Substitutions in an antibody Fv against a PemK/MazF family toxin

The binder covered a surface made mostly of loops, where acidic side chains lay among leucines, a glutamine and an arginine, next to a leucine and a tryptophan on strands. This surface belonged to the target, a PemK/MazF family toxin of a type II toxin-antitoxin system from Pseudonocardiales. All structures and outcomes here are model predictions, and experiments might show different effects on binding.

Target sequence: MIRRGEVWAYKPVIPRPGISTLRLIVSADALNAAEHLNHVLAVHILDQDLESELLAPRIGEHGWALVTTVERVVRSRLIEKVGEATSAEIAQVTNGLRVALALDPPPA

Starting Fv: VH: QVQLQQPGSELVRPGASVKLSCKASGYTFTKKYMHWVKQRPGQGLEWIGNIYPEDGVTNYNEKFKRKATLTVDTSSNTAYMELSSLTSEDSAVYFCTVKHVQYWGQGTSVTVSS VL: DVVMTQTPLSLPVSLGDQASISCRSSQSVLEILGLIFFHWYLQKPGQSPKLLIYKASNRASGVPDRFSGSGSGTDFTLKISRVEAEDLGVYFCSQLNKNRPTFGGGTKLEIK

Predicted starting complex, target first:
Amino acid sequence: MIRRGEVWAYKPVIPRPGISTLRLIVSADALNAAEHLNHVLAVHILDQDLESELLAPRIGEHGWALVTTVERVVRSRLIEKVGEATSAEIAQVTNGLRVALALDPPPA
Amino acid sequence: QVQLQQPGSELVRPGASVKLSCKASGYTFTKKYMHWVKQRPGQGLEWIGNIYPEDGVTNYNEKFKRKATLTVDTSSNTAYMELSSLTSEDSAVYFCTVKHVQYWGQGTSVTVSS
Amino acid sequence: DVVMTQTPLSLPVSLGDQASISCRSSQSVLEILGLIFFHWYLQKPGQSPKLLIYKASNRASGVPDRFSGSGSGTDFTLKISRVEAEDLGVYFCSQLNKNRPTFGGGTKLEIK
């Protein structure tokens, strides 16, 4: 099962040289487990630091998760799990998504 | 305000080692790559390598991989570069720089002299 | 590695002249979200490089508007509309593809 916070290799429909093929899974595990849906939600992991901890936090040695790239990803295009984000890294990405999508802040 | 403090000079003997320091302030030290750059007199700038302070992961220019060792002390917000087996070719100014090489320390002048 | 070639190596000028410095990279400089990872610096004797233009075209804080940067891909230009004495020194370009910076060899702006 694909889980939130996992880093996966992605097979693009149209390969582009120099474009990252790593994705960080950001959908809730309830959605990830609903395999009748052919997709999950992920963000792109870039290979370049954008100097924004809010919008593009670092994910270990994999790169930087640019939260404004959140998109649906077809499950069959996720080829191989290559790693996981830490709990702190997931929390940072979650905060960036909340801001980028204008969601309510977490409960106090 | 980003500040990188480096000692002004080091005089060392051939064959010895030296450990250069770079004390950082004005930003989140653990969350930015620290880069090191060499400049010999009358020559350009050479990238030595970088380190990510949170996890200590390093990347080196192959030319310097057996010359330089990068470390950090996150409790004091200080980055270090150790240069080993010093020769006259290591006489240079060594800079630390951060945030995509936008902010620079003042550099440490290393002189290797018998 | 990305090789940065600056021309000219030396640029003699009279005060008040226009100056133009070129930097060419051996590979396309990284551009993400319209951000071009390319910078210009001015270095005076005995000092560290000081940021002049960041992200190809943005003046750093305190840099006069007589400085302008332009370019993308492999070709970059720094222009000084009216050279002043404080502008003399060595100019460097840099690129930062994949967090591995490389630098041009420098251009010395000096009085004729």

Numbering is sequential along each chain and follows no antibody scheme. At the start, the light-chain loops gathered around target Gln48 and the neighbouring leucines, while the heavy-chain loops met target Asp49, Glu51, Arg58 and Trp64. Each mutant was made from the running best and compared with it.

Changing light-chain leucine 30 to tyrosine, in CDR-L1, gave a far better predicted binder. Both side chains rested against target Gln48, and in the mutant light-chain Asn99 gained a hydrogen bond to the backbone of target Asp49. A broad, flat ring may have covered the glutamine better than a branched aliphatic group did. This mutant became the running best.

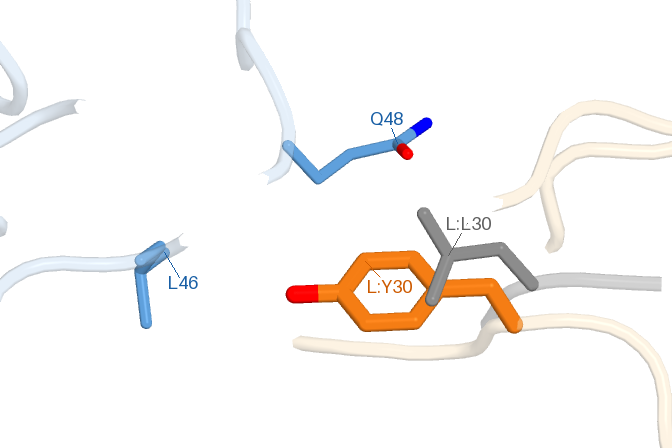
Light-chain leucine 30 to tyrosine beside target Leu46 and Gln48, with the old side chain gray, the new one orange and target residues blue. Each close-up shows one of several predicted models, with close polar atoms joined by dashes; the text goes by what most predictions agree on, which may be fewer bonds.

With light-chain tyrosine 30 to serine, predicted affinity fell. Serine only grazed target Gln48, and hydrogen bonds from light-chain Asn99 to target Asp49 and from heavy-chain His100 to target Glu51 disappeared. A hydroxyl without the ring apparently lacked the reach to do the same job, and tyrosine stayed.

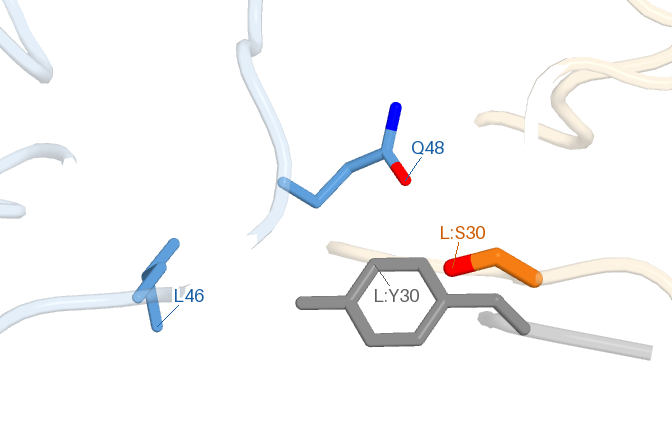
Light-chain tyrosine 30 to serine, shown with target Leu46 and Gln48.

Combining heavy-chain valine 57 to tyrosine, light-chain leucine 33 to serine and light-chain phenylalanine 37 to threonine sent computed binding sharply down. The old residues had touched target Glu61, Leu66, and Gln48 with Leu50, respectively, but the mutant could not be placed reliably. Lost hydrophobic cover or added bulk could have been responsible, and none of the substitutions was kept.

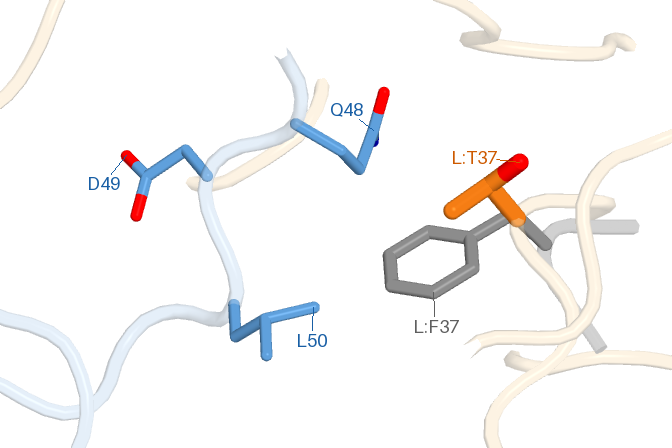
Light-chain phenylalanine 37 to threonine near target Gln48, Asp49 and Leu50.

Light-chain asparagine 99 to serine, in CDR-L3, left predicted affinity about the same. Asparagine had hydrogen-bonded to the backbone of target Asp47 and Asp49, bonded to target Gln48 through its own backbone and leaned on target Trp64. Serine made only faint contact, while heavy-chain Tyr33 gained a hydrogen bond to target Arg58. The asparagine's bonds therefore seemed dispensable or readily offset, and the running best was unchanged.

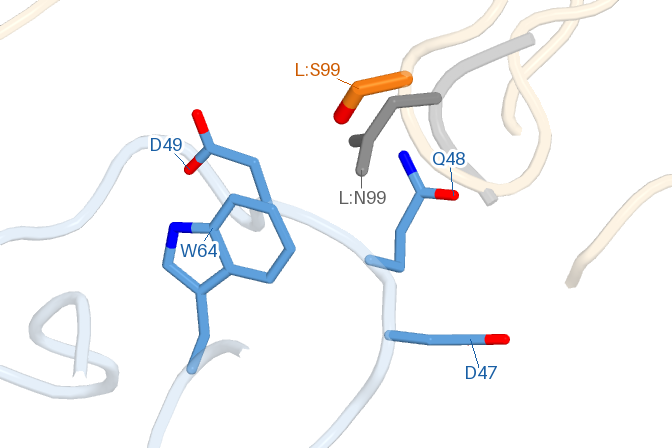
Light-chain asparagine 99 to serine among target Asp47, Gln48, Asp49 and Trp64.

A mutant carrying heavy-chain histidine 100 to threonine, light-chain isoleucine 32 to tyrosine and light-chain asparagine 99 to arginine was far less likely to bind, by the model. No dependable pose emerged. The substitutions together disturbed the histidine's hold on target Asp49 to Glu51, the isoleucine's seat on target Leu46 and Leu50, and the asparagine's hydrogen bonds, so no single cause could be assigned.

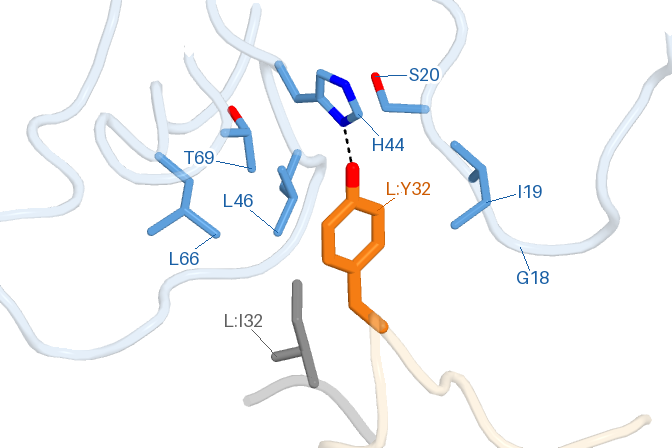
Light-chain isoleucine 32 to tyrosine, with nearby target residues including His44, Leu46 and Leu66.

Heavy-chain tyrosine 52 to glutamate, in CDR-H2, made the modelled interaction much weaker. The tyrosine had lain against target Arg58, and without it the pose became uncertain. Although glutamate can pair with arginine, this one already had a salt bridge from heavy-chain Asp55. The ring's packing was probably worth more than another negative charge beside a largely acidic surface.

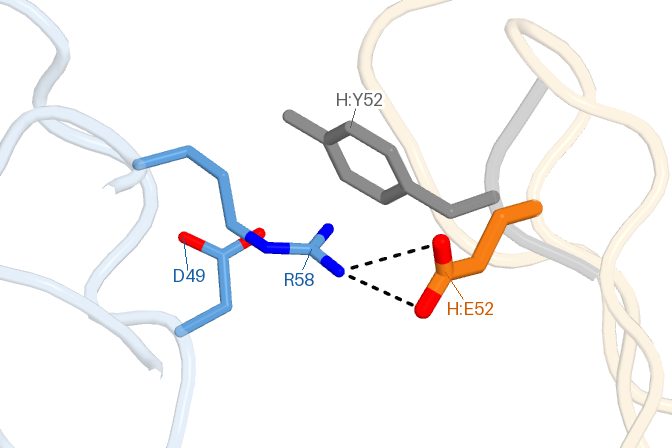
Heavy-chain tyrosine 52 to glutamate near target Asp49 and Arg58.

Predicted affinity fell when heavy-chain tyrosine 52 to asparagine was joined by heavy-chain valine 57 to threonine and light-chain isoleucine 32 to valine. Neither new heavy-chain residue held a lasting contact, and heavy-chain Asp55 lost its salt bridge to target Arg58. The shorter light-chain Val32 kept target Leu46 but no longer reached Leu50. New polar contacts from CDR-H1 apparently failed to compensate, though the individual substitutions could not be weighed.

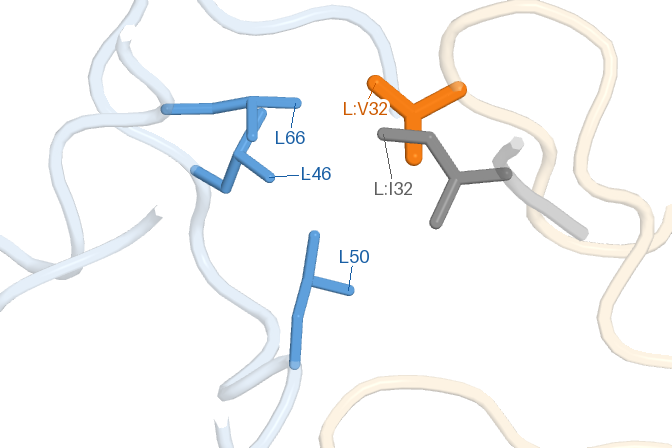
Light-chain isoleucine 32 to valine beside target Leu46, Leu50 and Leu66.

Computed binding held roughly level with light-chain phenylalanine 37 to glutamine. The ring's packing against target Gln48 and Leu50 gave way to a hydrogen bond with target Glu51, and several heavy-chain contacts shifted. This looked like an even trade at a position within reach of both nonpolar and polar groups. Phenylalanine remained in the running best.

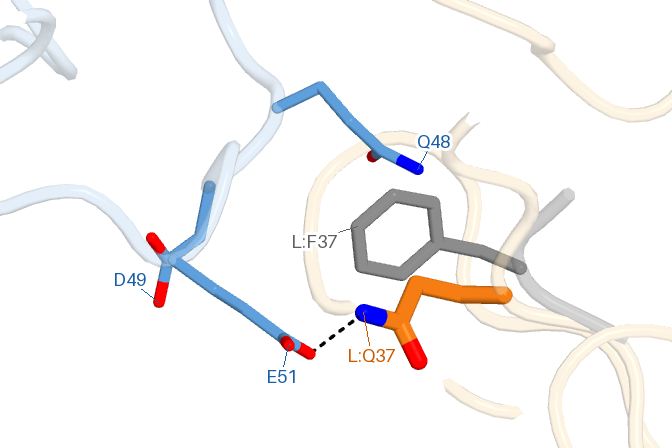
Light-chain phenylalanine 37 to glutamine with target Gln48, Asp49 and Glu51, the old binder overlaid on the new pose.

Heavy-chain glutamine 102 to lysine, in CDR-H3, produced a poorer predicted binder. Glutamine had made no persistent contact, whereas lysine formed a salt bridge with target Glu51, and heavy-chain Lys32 slipped off that glutamate. The contacts did not readily explain the result. With heavy-chain Lys99 also on target Glu51, more positive charge may have been unhelpful.

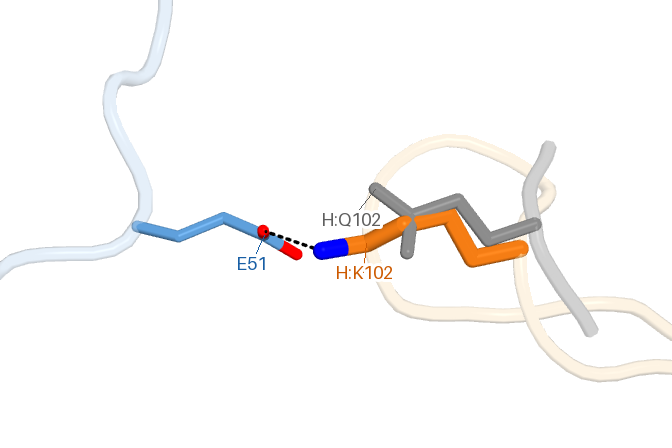
Heavy-chain glutamine 102 to lysine next to target Glu51.

The modelled interaction got weaker with heavy-chain tyrosine 33 to histidine, light-chain leucine 33 to aspartate and light-chain leucine 96 to asparagine together. The histidine still met target Trp64, and the asparagine's backbone bonded to target Gln48. The aspartate exchanged packing on target Leu66 for a hydrogen bond to target Thr68, while heavy-chain His100 lost part of its hold on target Leu50 and Glu51. Giving up nonpolar contact was a plausible cost, but it was not isolated.

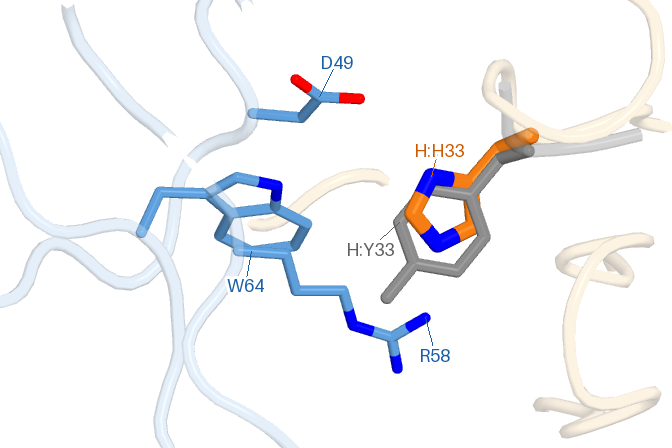
Heavy-chain tyrosine 33 to histidine with target Asp49, Arg58 and Trp64.

On its own, light-chain asparagine 99 to arginine lowered predicted affinity. Arginine stayed against target Trp64 but bonded to the backbone of target Glu61, abandoning the bonds to target Asp47, Gln48 and Asp49. Light-chain Ile32 and heavy-chain His100 both came off target Leu50. Since serine had been tolerated, the arginine's size or charge seemed a likelier cause than the missing asparagine bonds.

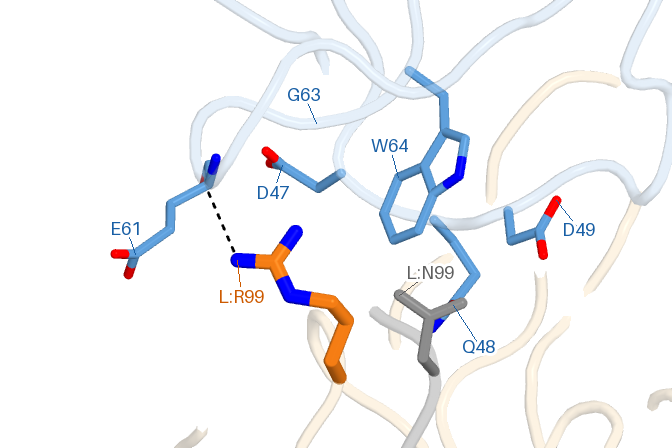
Light-chain asparagine 99 to arginine, with the target's Asp47 to Asp49 stretch, Glu61 and Trp64.

Heavy-chain valine 57 to leucine, heavy-chain lysine 99 to tyrosine and light-chain tyrosine 30 to lysine jointly brought computed binding down. The leucine preserved contact with target Glu61, but heavy-chain Tyr99 scarcely reached target Glu51. Light-chain Lys30 remained on target Gln48 and added a salt bridge to target Asp47. That pairing did not rescue the combination, which may have suffered from losing either the ring or the heavy-chain lysine.

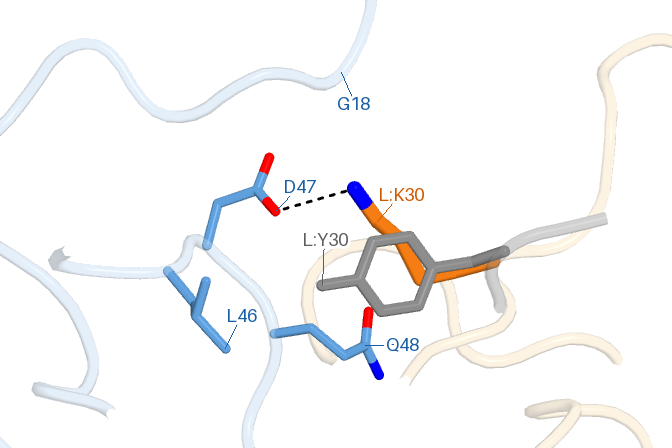
Light-chain tyrosine 30 to lysine near target Leu46, Asp47 and Gln48.

Light-chain isoleucine 32 to glutamine, in CDR-L1, was less likely to bind, by the model. Isoleucine had spanned target Leu46 and Leu50, while glutamine retained only Leu50. An amide was probably a poor match for leucines, whose side chains offer no hydrogen-bonding partner.

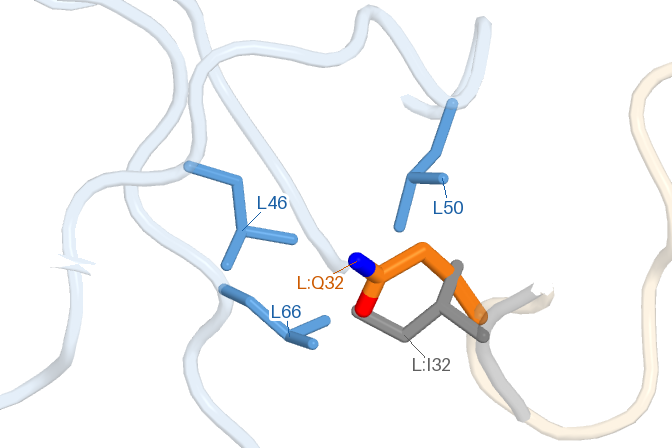
Light-chain isoleucine 32 to glutamine beside target Leu46, Leu50 and Leu66.

Light-chain isoleucine 32 to lysine gave a poorer predicted binder. The long side chain touched target Leu46 and Leu50 and extended to Leu66, so reach was not lacking. Taken with the glutamine result, this suggested a penalty for placing polar or charged groups on the leucine patch. Isoleucine stayed.

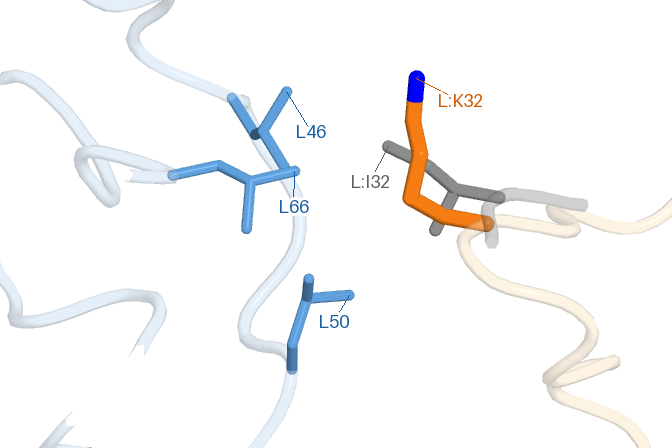
Light-chain isoleucine 32 to lysine against target Leu46, Leu50 and Leu66.

Three heavy-chain substitutions, tyrosine 33 to phenylalanine, valine 57 to alanine and histidine 100 to arginine, weakened the modelled interaction. Phenylalanine kept the contact with target Trp64, and alanine left target Glu61 and merely brushed Arg58. The new arginine formed a salt bridge with target Glu51 but lacked the histidine's backbone-mediated hydrogen bonds to target Asp49 and Glu51. Those bonds may have mattered more than the charge pair, though the substitutions were not separated.

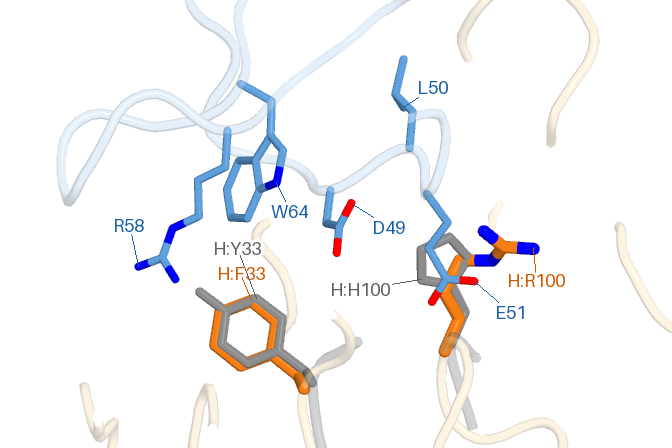
Heavy-chain histidine 100 to arginine and tyrosine 33 to phenylalanine, with target Asp49, Leu50, Glu51, Arg58 and Trp64.

With heavy-chain valine 57 to asparagine, heavy-chain glutamine 102 to glutamate and light-chain leucine 96 to valine, predicted affinity rose. Light-chain Val96 made a backbone hydrogen bond to target Gln48, which the leucine had only skimmed, and light-chain Ile32 extended its packing to target Leu66. However, the asparagine left target Glu61 for a marginal contact with Arg58, and the new glutamate sat near the like charge of target Glu51. The contacts explained the gain only in part, and no substitution could be credited alone. All three entered the running best.

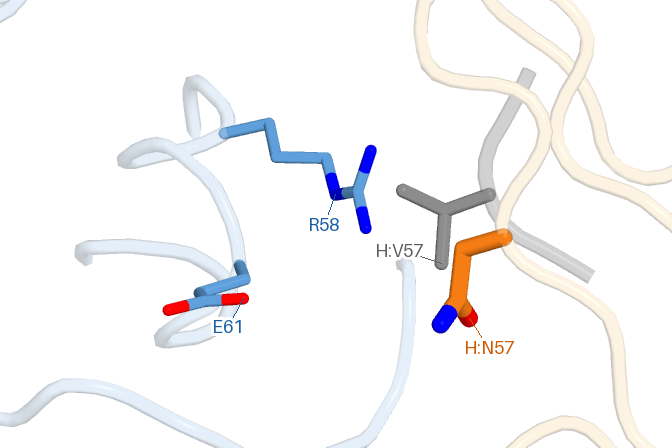
Heavy-chain valine 57 to asparagine near target Arg58 and Glu61.

Reverting light-chain tyrosine 30 to leucine in this background made computed binding go down. Leucine still lay on target Gln48, but light-chain Ile32 lost target Leu66. The tyrosine may thus have helped to seat CDR-L1 as well as covering the glutamine, and it was retained.

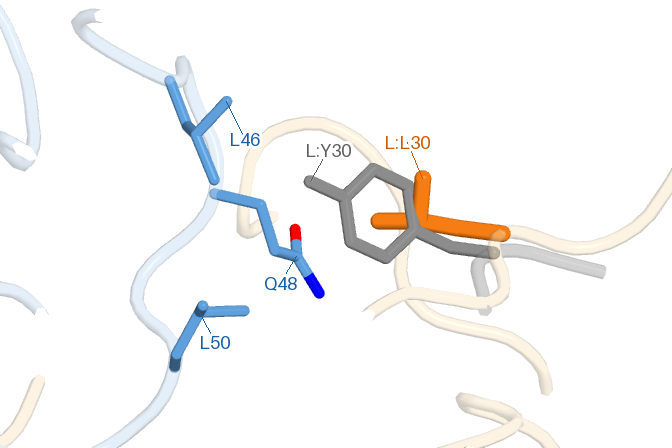
Light-chain tyrosine 30 to leucine with target Leu46, Gln48 and Leu50.

The overall best design carried light-chain Tyr30 and Val96 with heavy-chain Asn57 and Glu102. It was a far better predicted binder than the starting Fv, and its interface was modelled with confidence.

Final Fv: VH: QVQLQQPGSELVRPGASVKLSCKASGYTFTKKYMHWVKQRPGQGLEWIGNIYPEDGNTNYNEKFKRKATLTVDTSSNTAYMELSSLTSEDSAVYFCTVKHVEYWGQGTSVTVSS VL: DVVMTQTPLSLPVSLGDQASISCRSSQSVYEILGLIFFHWYLQKPGQSPKLLIYKASNRASGVPDRFSGSGSGTDFTLKISRVEAEDLGVYFCSQVNKNRPTFGGGTKLEIK

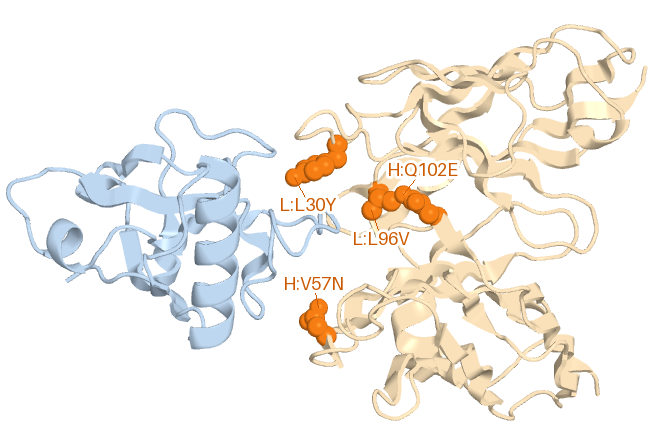
The whole final complex, with the target pale blue, the binder pale orange and side chains that differ from the start as orange spheres.

Overall, the predictions favored tyrosine at light-chain 30 over target Gln48, with CDR-L3 backbone hydrogen bonds holding the same glutamine. They favored nonpolar cover for target Leu46, Leu50 and Leu66, supplied by light-chain Ile32 with help from Leu33. On the heavy-chain side, they favored a ring at position 52 against target Arg58, beside the salt bridge from heavy-chain Asp55. Heavy-chain His100 on target Asp49 and Glu51, and heavy-chain Tyr33 on target Trp64, also carried the interface, although they were only changed in combinations. Light-chain 37 tolerated glutamine, and light-chain 99 tolerated serine.

The predictions disfavored polar side chains at light-chain 32, arginine at light-chain 99 and glutamate in place of heavy-chain Tyr52. They also gave no support to adding positive charge simply because the surface was acidic, since every mutant that introduced a lysine or arginine was a poorer predicted binder, even when it formed a new salt bridge.